Side-chain edits in a nanobody directed at a nematode acetyltransferase

The site combines aromatic and aliphatic side chains on β-strands with polar backbone groups and charged loops, so a binder must cover greasy surface while satisfying the polar groups it buries. The target is a GNAT-family acetyltransferase domain-containing protein from Ditylenchus destructor. Nothing has been assayed: all structures and effects on binding are model predictions.

Target sequence: MMNFQVWPGIDTYTGVYCTFAFGAFIEEKADETTLEQLVGAIALNDVVPFRREEYTRILNDDAEKYGYITYFLTHPDTKYRGQGIGSNLYRKVLAEYKKRFKRNKYGLFLDVGQRKLEQKKMYEHLGLRKVGEFGYGESDVDDVYAITWNTS

Starting nanobody: QVQLVESGGGLVQAGGSLRLSCAASGRTYSIINVGWFRQAPGKEREFVAAIFLAFGMTYYADSVKGRFTISRDNAKNTVYLQMNSLKPEDTAVYYCAADGDPKGLDIEPEDYDYWGQGTQVTVSS

Predicted structure:
Amino acid sequence: MMNFQVWPGIDTYTGVYCTFAFGAFIEEKADETTLEQLVGAIALNDVVPFRREEYTRILNDDAEKYGYITYFLTHPDTKYRGQGIGSNLYRKVLAEYKKRFKRNKYGLFLDVGQRKLEQKKMYEHLGLRKVGEFGYGESDVDDVYAITWNTS
Amino acid sequence: QVQLVESGGGLVQAGGSLRLSCAASGRTYSIINVGWFRQAPGKEREFVAAIFLAFGMTYYADSVKGRFTISRDNAKNTVYLQMNSLKPEDTAVYYCAADGDPKGLDIEPEDYDYWGQGTQVTVSS
């Protein structure tokens, strides 16, 4: 039912860099045709492209040891809820990230606006924990969520 | 640091069409989500449509699905709302909004950082 498509490189429309991304699609059938609906996306940079010193302080560790989730979104239509779209995207990005970088990286992190309550619940469900805050001003504060993994 | 300007509103008969434009200027690189909202007199601002620019994911309110199409022209930093089969209940001031948080495609007005001043759409019966 759910199909995944990997997108390498930069999105030329926004100029936002990512190392790779996954899109999640659900097939919808109409008579003899099959149509695909984009229902989520996740994108990762192997190293955060900005403010590395600030993230190093927040992580209390070298930010270059962590992948940075640049985008992580699911389609807001409630008919797609409860289908594990976010969990499946996260699992895909995690598997590809570990495949590409398993010997050099300690975890992943992202930042999210403090008002984005549903996204924060999803991140916590996936095992990420808040590790700090990054402010743009008095009212524009992002929470930083991270997950670590380790190999001995 | 981002300015949004709507245009394309006007008076149209029921069943007609209009195309709204939302032109962005300033630090347009920071714009990741663009949404259209509308507000009729005495009512709360309601979600119409949104687009996540990076991947072109779109979402529509049920009341406009199949009639309205949101699209983008990144070369012009402009998002469009094509409104077809217009009804009198579509009469409202239409606002475009932008959200610089790449972690969500939001449908709540509170989640958008930048707003245009609006363009009036009036649909006569």

Numbering is sequential along each chain and follows no antibody scheme. Every edit is made on the nanobody, and each trial is compared with the reference, the best design up to that point.

The first trial, p.Met57His, replaces a CDR2 methionine lying against target Leu38, Val39, Leu73 and His75. Relative to the reference, predicted binding deteriorates sharply. The variant cannot be placed with confidence, so its contacts are unknown. A rigid, polar ring probably suits this largely aliphatic patch less than a flexible thioether does.

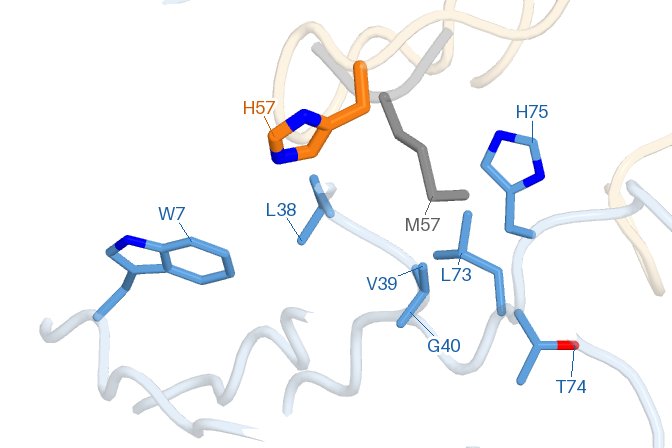
p.Met57His laid onto the earlier pose near target Leu38, Val39, Leu73 and His75, with the old side chain gray, the new one orange and target residues blue. Only one of the repeated predictions is pictured each time, with dashes for its possible hydrogen bonds; the description keeps to bonds found in a majority of the models.

The next trial combines p.Phe55Leu in CDR2 with p.Ile107Val in CDR3. Phe55 touches target Trp7, Ala21, Ala41 and Tyr71, and Ile107 touches target Pro76. Following these edits, predicted binding is reduced. Leu55 retains Trp7 and Tyr71 and trades the alanines for Leu38, Val107 still meets Pro76, and binder Ile32 leaves Tyr71. Smaller side chains may fill the surface less well, although neither edit is tested alone.

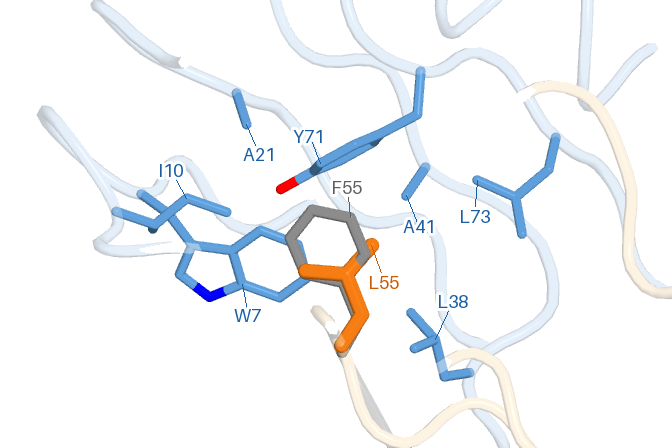
p.Phe55Leu among target Trp7, Ala21, Leu38, Ala41 and Tyr71.

The edit p.Pro102Arg changes a CDR3 proline resting on target Tyr71. Computed affinity increases, and the variant becomes the reference. Arg102 contacts Thr70 as well as Tyr71, and binder residues 102 and 104 both gain backbone hydrogen bonds with the backbone of target Phe72. Proline has no amide hydrogen and restricts the chain, so its removal plausibly lets the loop pair with this strand.

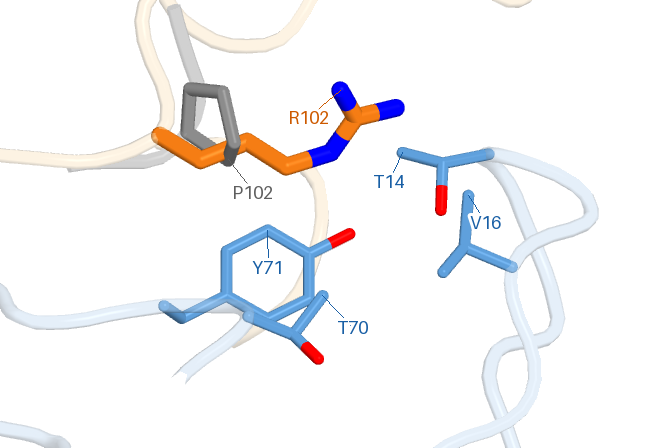
p.Pro102Arg beside target Thr70 and Tyr71.

In CDR2, p.Ala54Val enlarges a residue that also touches target Tyr71. In the model this looks like a draw, and the reference stands. Val54 additionally reaches target Thr12, with no evident benefit.

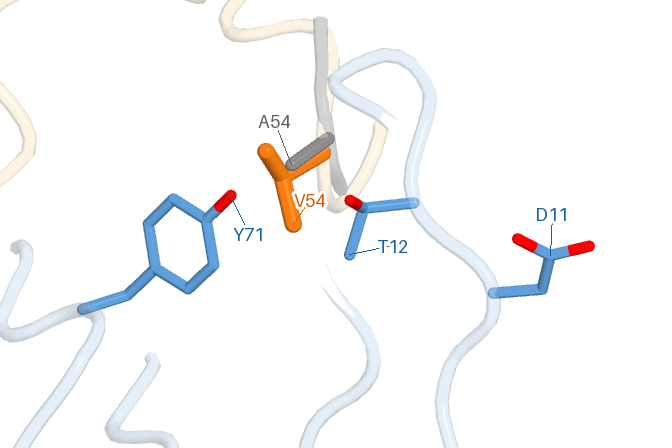
p.Ala54Val near target Thr12 and Tyr71.

Next come p.Phe52Val and p.Gly104Leu together. Phe52 has no stable target contact in this reference, while Gly104 bonds to target Phe72 through its backbone. The pair is predicted to destabilize the complex severely. Val52 meets target Leu73 and Leu104 meets Gln119, but the bond from position 104 disappears, as do hydrogen bonds from binder Lys103 to target Tyr68 and the Asp111 backbone. The loop may need glycine's compactness or flexibility, though the two edits are confounded.

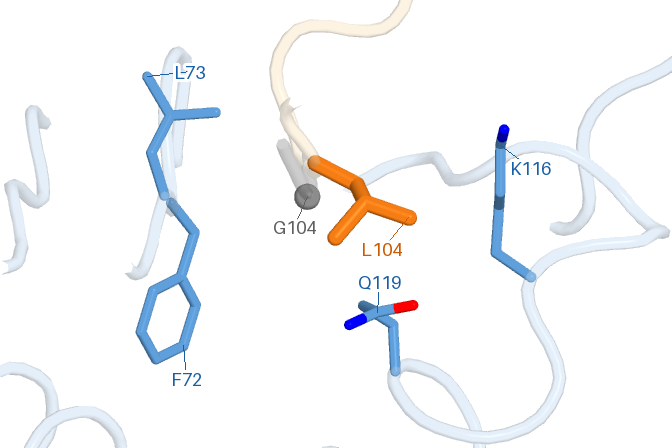
p.Gly104Leu near target Phe72, Leu73, Lys116 and Gln119.

The edit p.Arg102Met removes the charge from the residue that covers target Thr70 and Tyr71 and pairs with Phe72. The variant shows essentially unchanged predicted binding and is not retained. Met102 preserves all these interactions, suggesting that the backbone and a long side chain matter more than the charge.

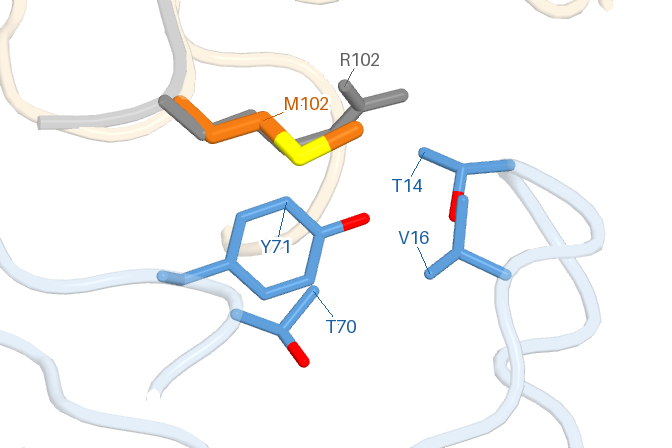
p.Arg102Met beside target Thr70 and Tyr71.

A further CDR3 trial joins p.Lys103Leu and p.Leu105Ser. Lys103 forms a salt bridge with target Asp111 and hydrogen bonds with Tyr68 and the backbones of Ile69, Thr70 and Asp111; Leu105 leans on target Pro76. Relative to the reference, modelled binding deteriorates. Leu103 nestles among target residues including Phe72, Leu110, Val112 and Tyr123, while Ser105 gives up Pro76 for a hydrogen bond to the Thr74 backbone. The new packing probably fails to replace the lysine's polar network, but the serine may also contribute.

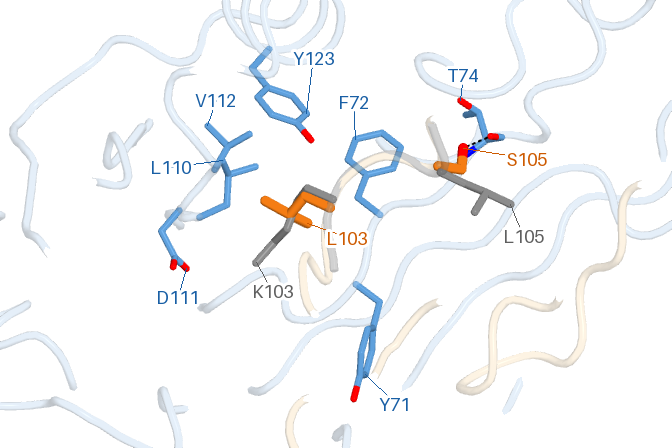
p.Lys103Leu and p.Leu105Ser with target Phe72, Thr74, Leu110, Asp111, Val112 and Tyr123.

The edit p.Asp101Ile replaces a CDR3 aspartate lying against target Lys116. Following it, predicted binding is greatly reduced. Ile101 finds no lasting partner, and neighbouring Arg102 loses its hold on target Thr70, Tyr71 and Phe72. The aspartate may both complement the lysine and help to shape the loop.

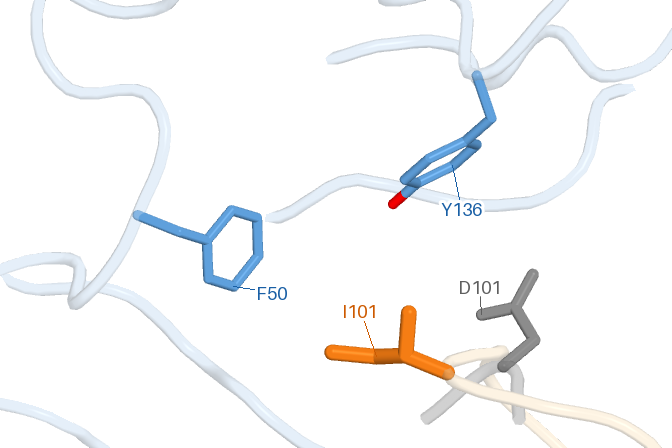
p.Asp101Ile near target Phe50 and Tyr136, with the old binder laid onto the new pose.

In CDR2, p.Phe52Asn is paired with p.Leu53Val. Phe52 lacks a persistent contact, and Leu53 touches target Tyr13. Computed affinity increases, and both edits enter the reference. Asn52 meets target Leu73, Val53 makes no regular contact, and binder Met57 extends onto Leu73 and Thr74. Smaller residues may let CDR2 settle closer, but neither edit can be credited alone. Val52 also reached Leu73 in a variant that fared poorly, so that contact is not sufficient.

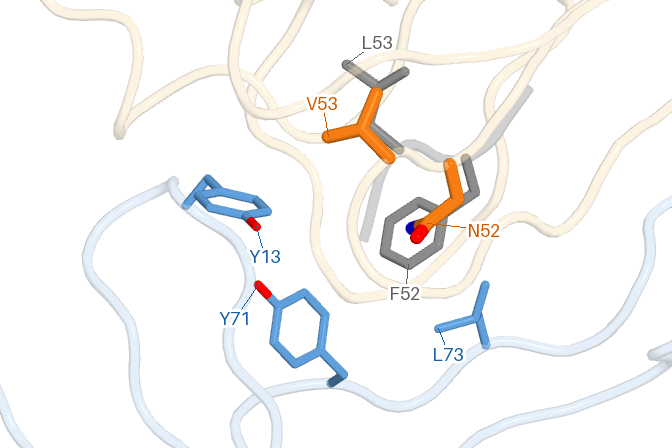
p.Phe52Asn and p.Leu53Val near target Tyr13, Tyr71 and Leu73.

The reversion p.Arg102Pro removes the arginine that contacts target Thr70, Tyr71 and Phe72. In the model this looks like a large step backward. Pro102 keeps only Tyr71, which supports the inference that backbone pairing with Phe72 underlies the advantage of arginine.

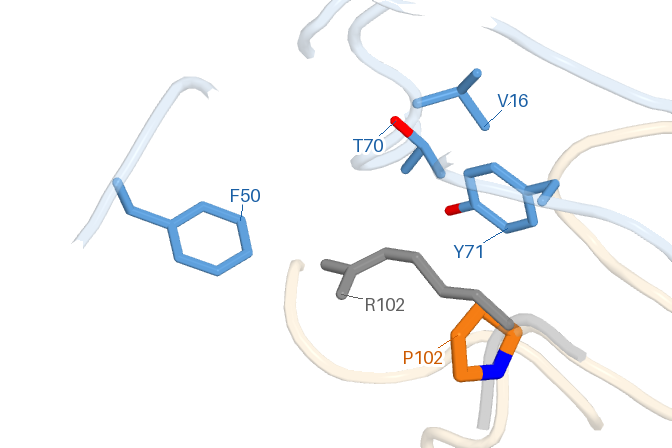
p.Arg102Pro beside target Thr70 and Tyr71.

In CDR1, p.Tyr29Ser shortens a residue resting on target Thr14. The edit is predicted to leave the complex about as stable, and the reference is kept. Ser29 only grazes Thr14, so the ring appears dispensable.

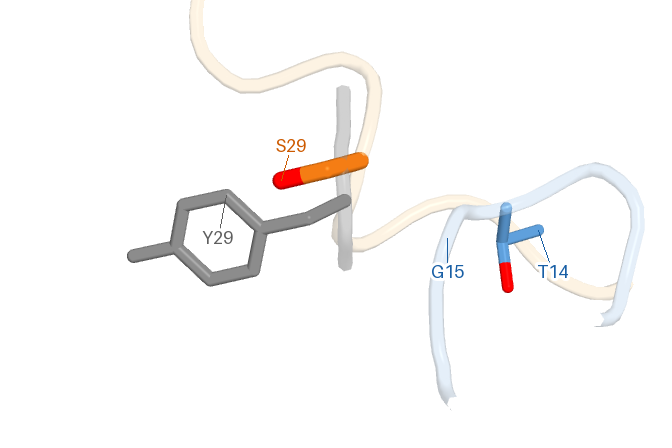
p.Tyr29Ser near target Thr14 and Gly15.

The following trial combines p.Tyr29Ser with p.Ala54Val, where Tyr29 touches target Thr14 and Ala54 now touches Thr12 and Tyr71. The variant shows much the same predicted binding and is set aside. Both new residues keep those partners, suggesting some tolerance of size.

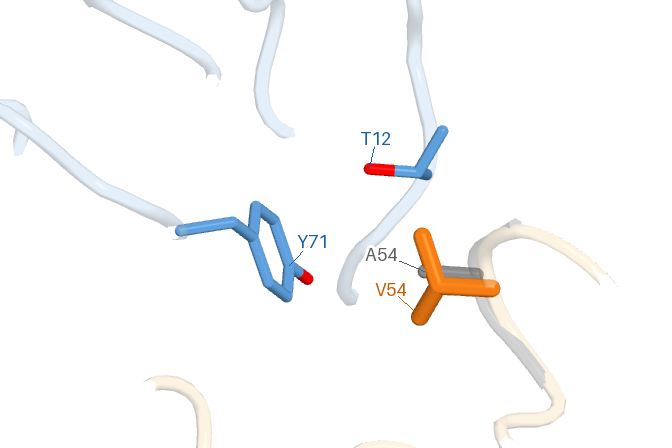
p.Ala54Val, from the double variant, near target Thr12 and Tyr71.

The edit p.Ala54Val is then made alone, again at the contact with target Thr12 and Tyr71. Relative to the reference, modelled binding persists largely unchanged, and alanine stays. Val54 meets the same residues while binder Phe55 slips off target Ile10; the extra bulk seems to add nothing.

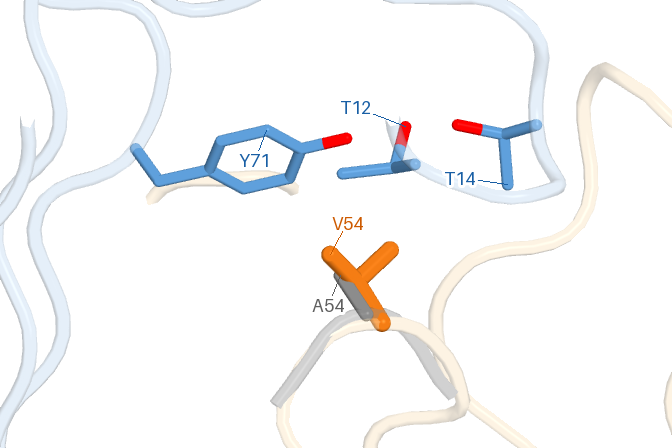
p.Ala54Val near target Thr12, Thr14 and Tyr71.

In CDR3, p.Asp99Ser neutralizes a residue that formed a salt bridge with target Lys116 in the starting design but now has no consistent partner. Following the edit, predicted binding is effectively unaltered, and the reference holds. Ser99 likewise stays clear of the target, which probably explains the indifference.

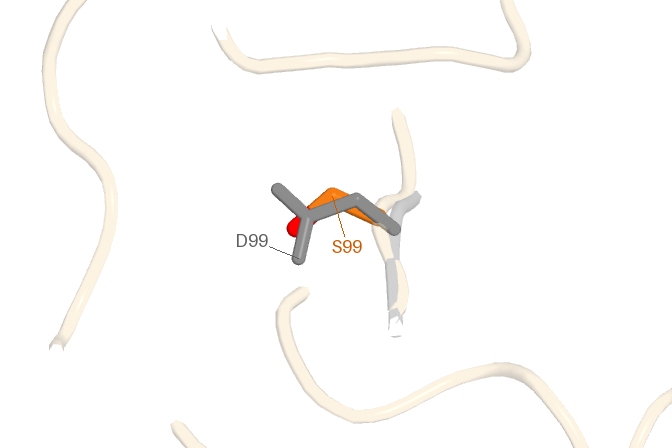
p.Asp99Ser, with no target residue close enough to draw.

The edit p.Glu110Trp replaces a CDR3 glutamate that only brushes target Arg115. Computed affinity roughly matches that of the reference, which is retained. Trp110 lies against Arg115, but this apparently peripheral contact brings no net gain.

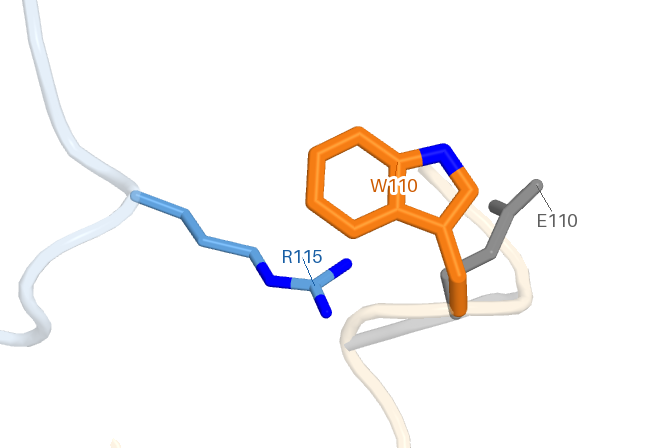
p.Glu110Trp beside target Arg115.

Another trial pairs p.Met57Leu with p.Lys103Gln. Met57 spans target Leu38 to Gly40 and Leu73 to His75, while Lys103 forms a salt bridge with target Asp111, bonds to the Thr70 and Asp111 backbones, and touches Phe72 and Val112. In the model this looks like a step backward. Leu57 misses Gly40 and Thr74, and Gln103 keeps the Asp111 backbone bond but loses the salt bridge, Thr70 and Phe72. Shorter reach, lost charge or both could be responsible.

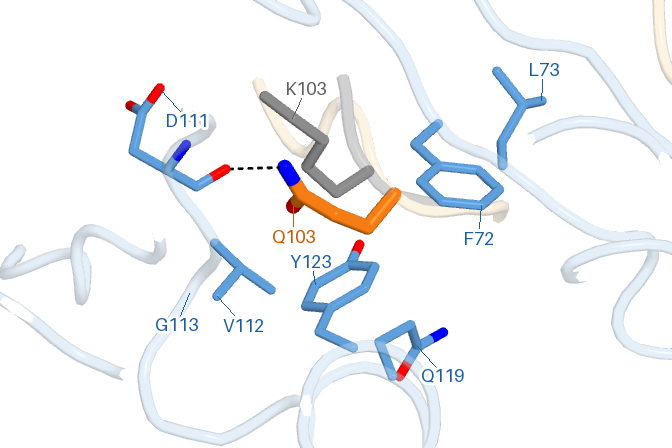
p.Lys103Gln among target Phe72, Asp111, Val112, Gln119 and Tyr123.

The best design overall carries p.Phe52Asn, p.Leu53Val and p.Pro102Arg. It is predicted to bind far better than the starting nanobody, with a confidently modelled interface.

Final nanobody: QVQLVESGGGLVQAGGSLRLSCAASGRTYSIINVGWFRQAPGKEREFVAAINVAFGMTYYADSVKGRFTISRDNAKNTVYLQMNSLKPEDTAVYYCAADGDRKGLDIEPEDYDYWGQGTQVTVSS

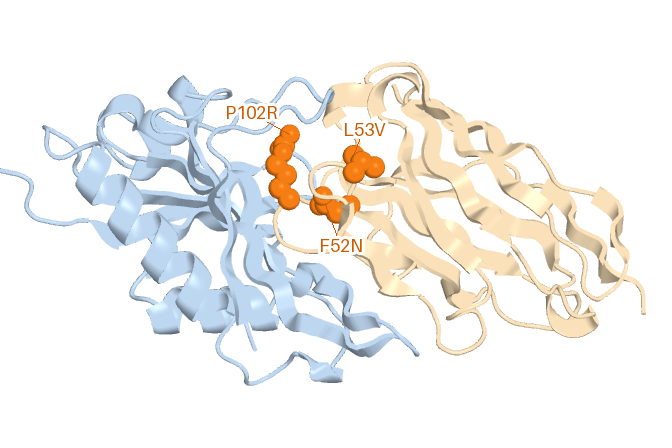
The whole final complex, with the target pale blue, the binder pale orange and side chains that differ from the start as orange spheres.

The predictions favor a CDR3 that pairs with the target backbone at Phe72, using a long residue such as arginine or methionine at binder position 102, with Asp101 facing target Lys116. Lys103, directed at target Asp111, and Gly104 appear worth keeping, although both were changed only alongside other edits. In CDR2 they favor flexible Met57 across target Leu38 and Leu73 and the Asn52–Val53 pair, and more tentatively an aromatic ring at 55 against target Trp7 and Tyr71. Binder positions 29, 54, 99 and 110 tolerate the changes tried without gaining from them. The clearest choices to avoid are proline at 102, isoleucine at 101, histidine at 57, and valine at 52 combined with leucine at 104.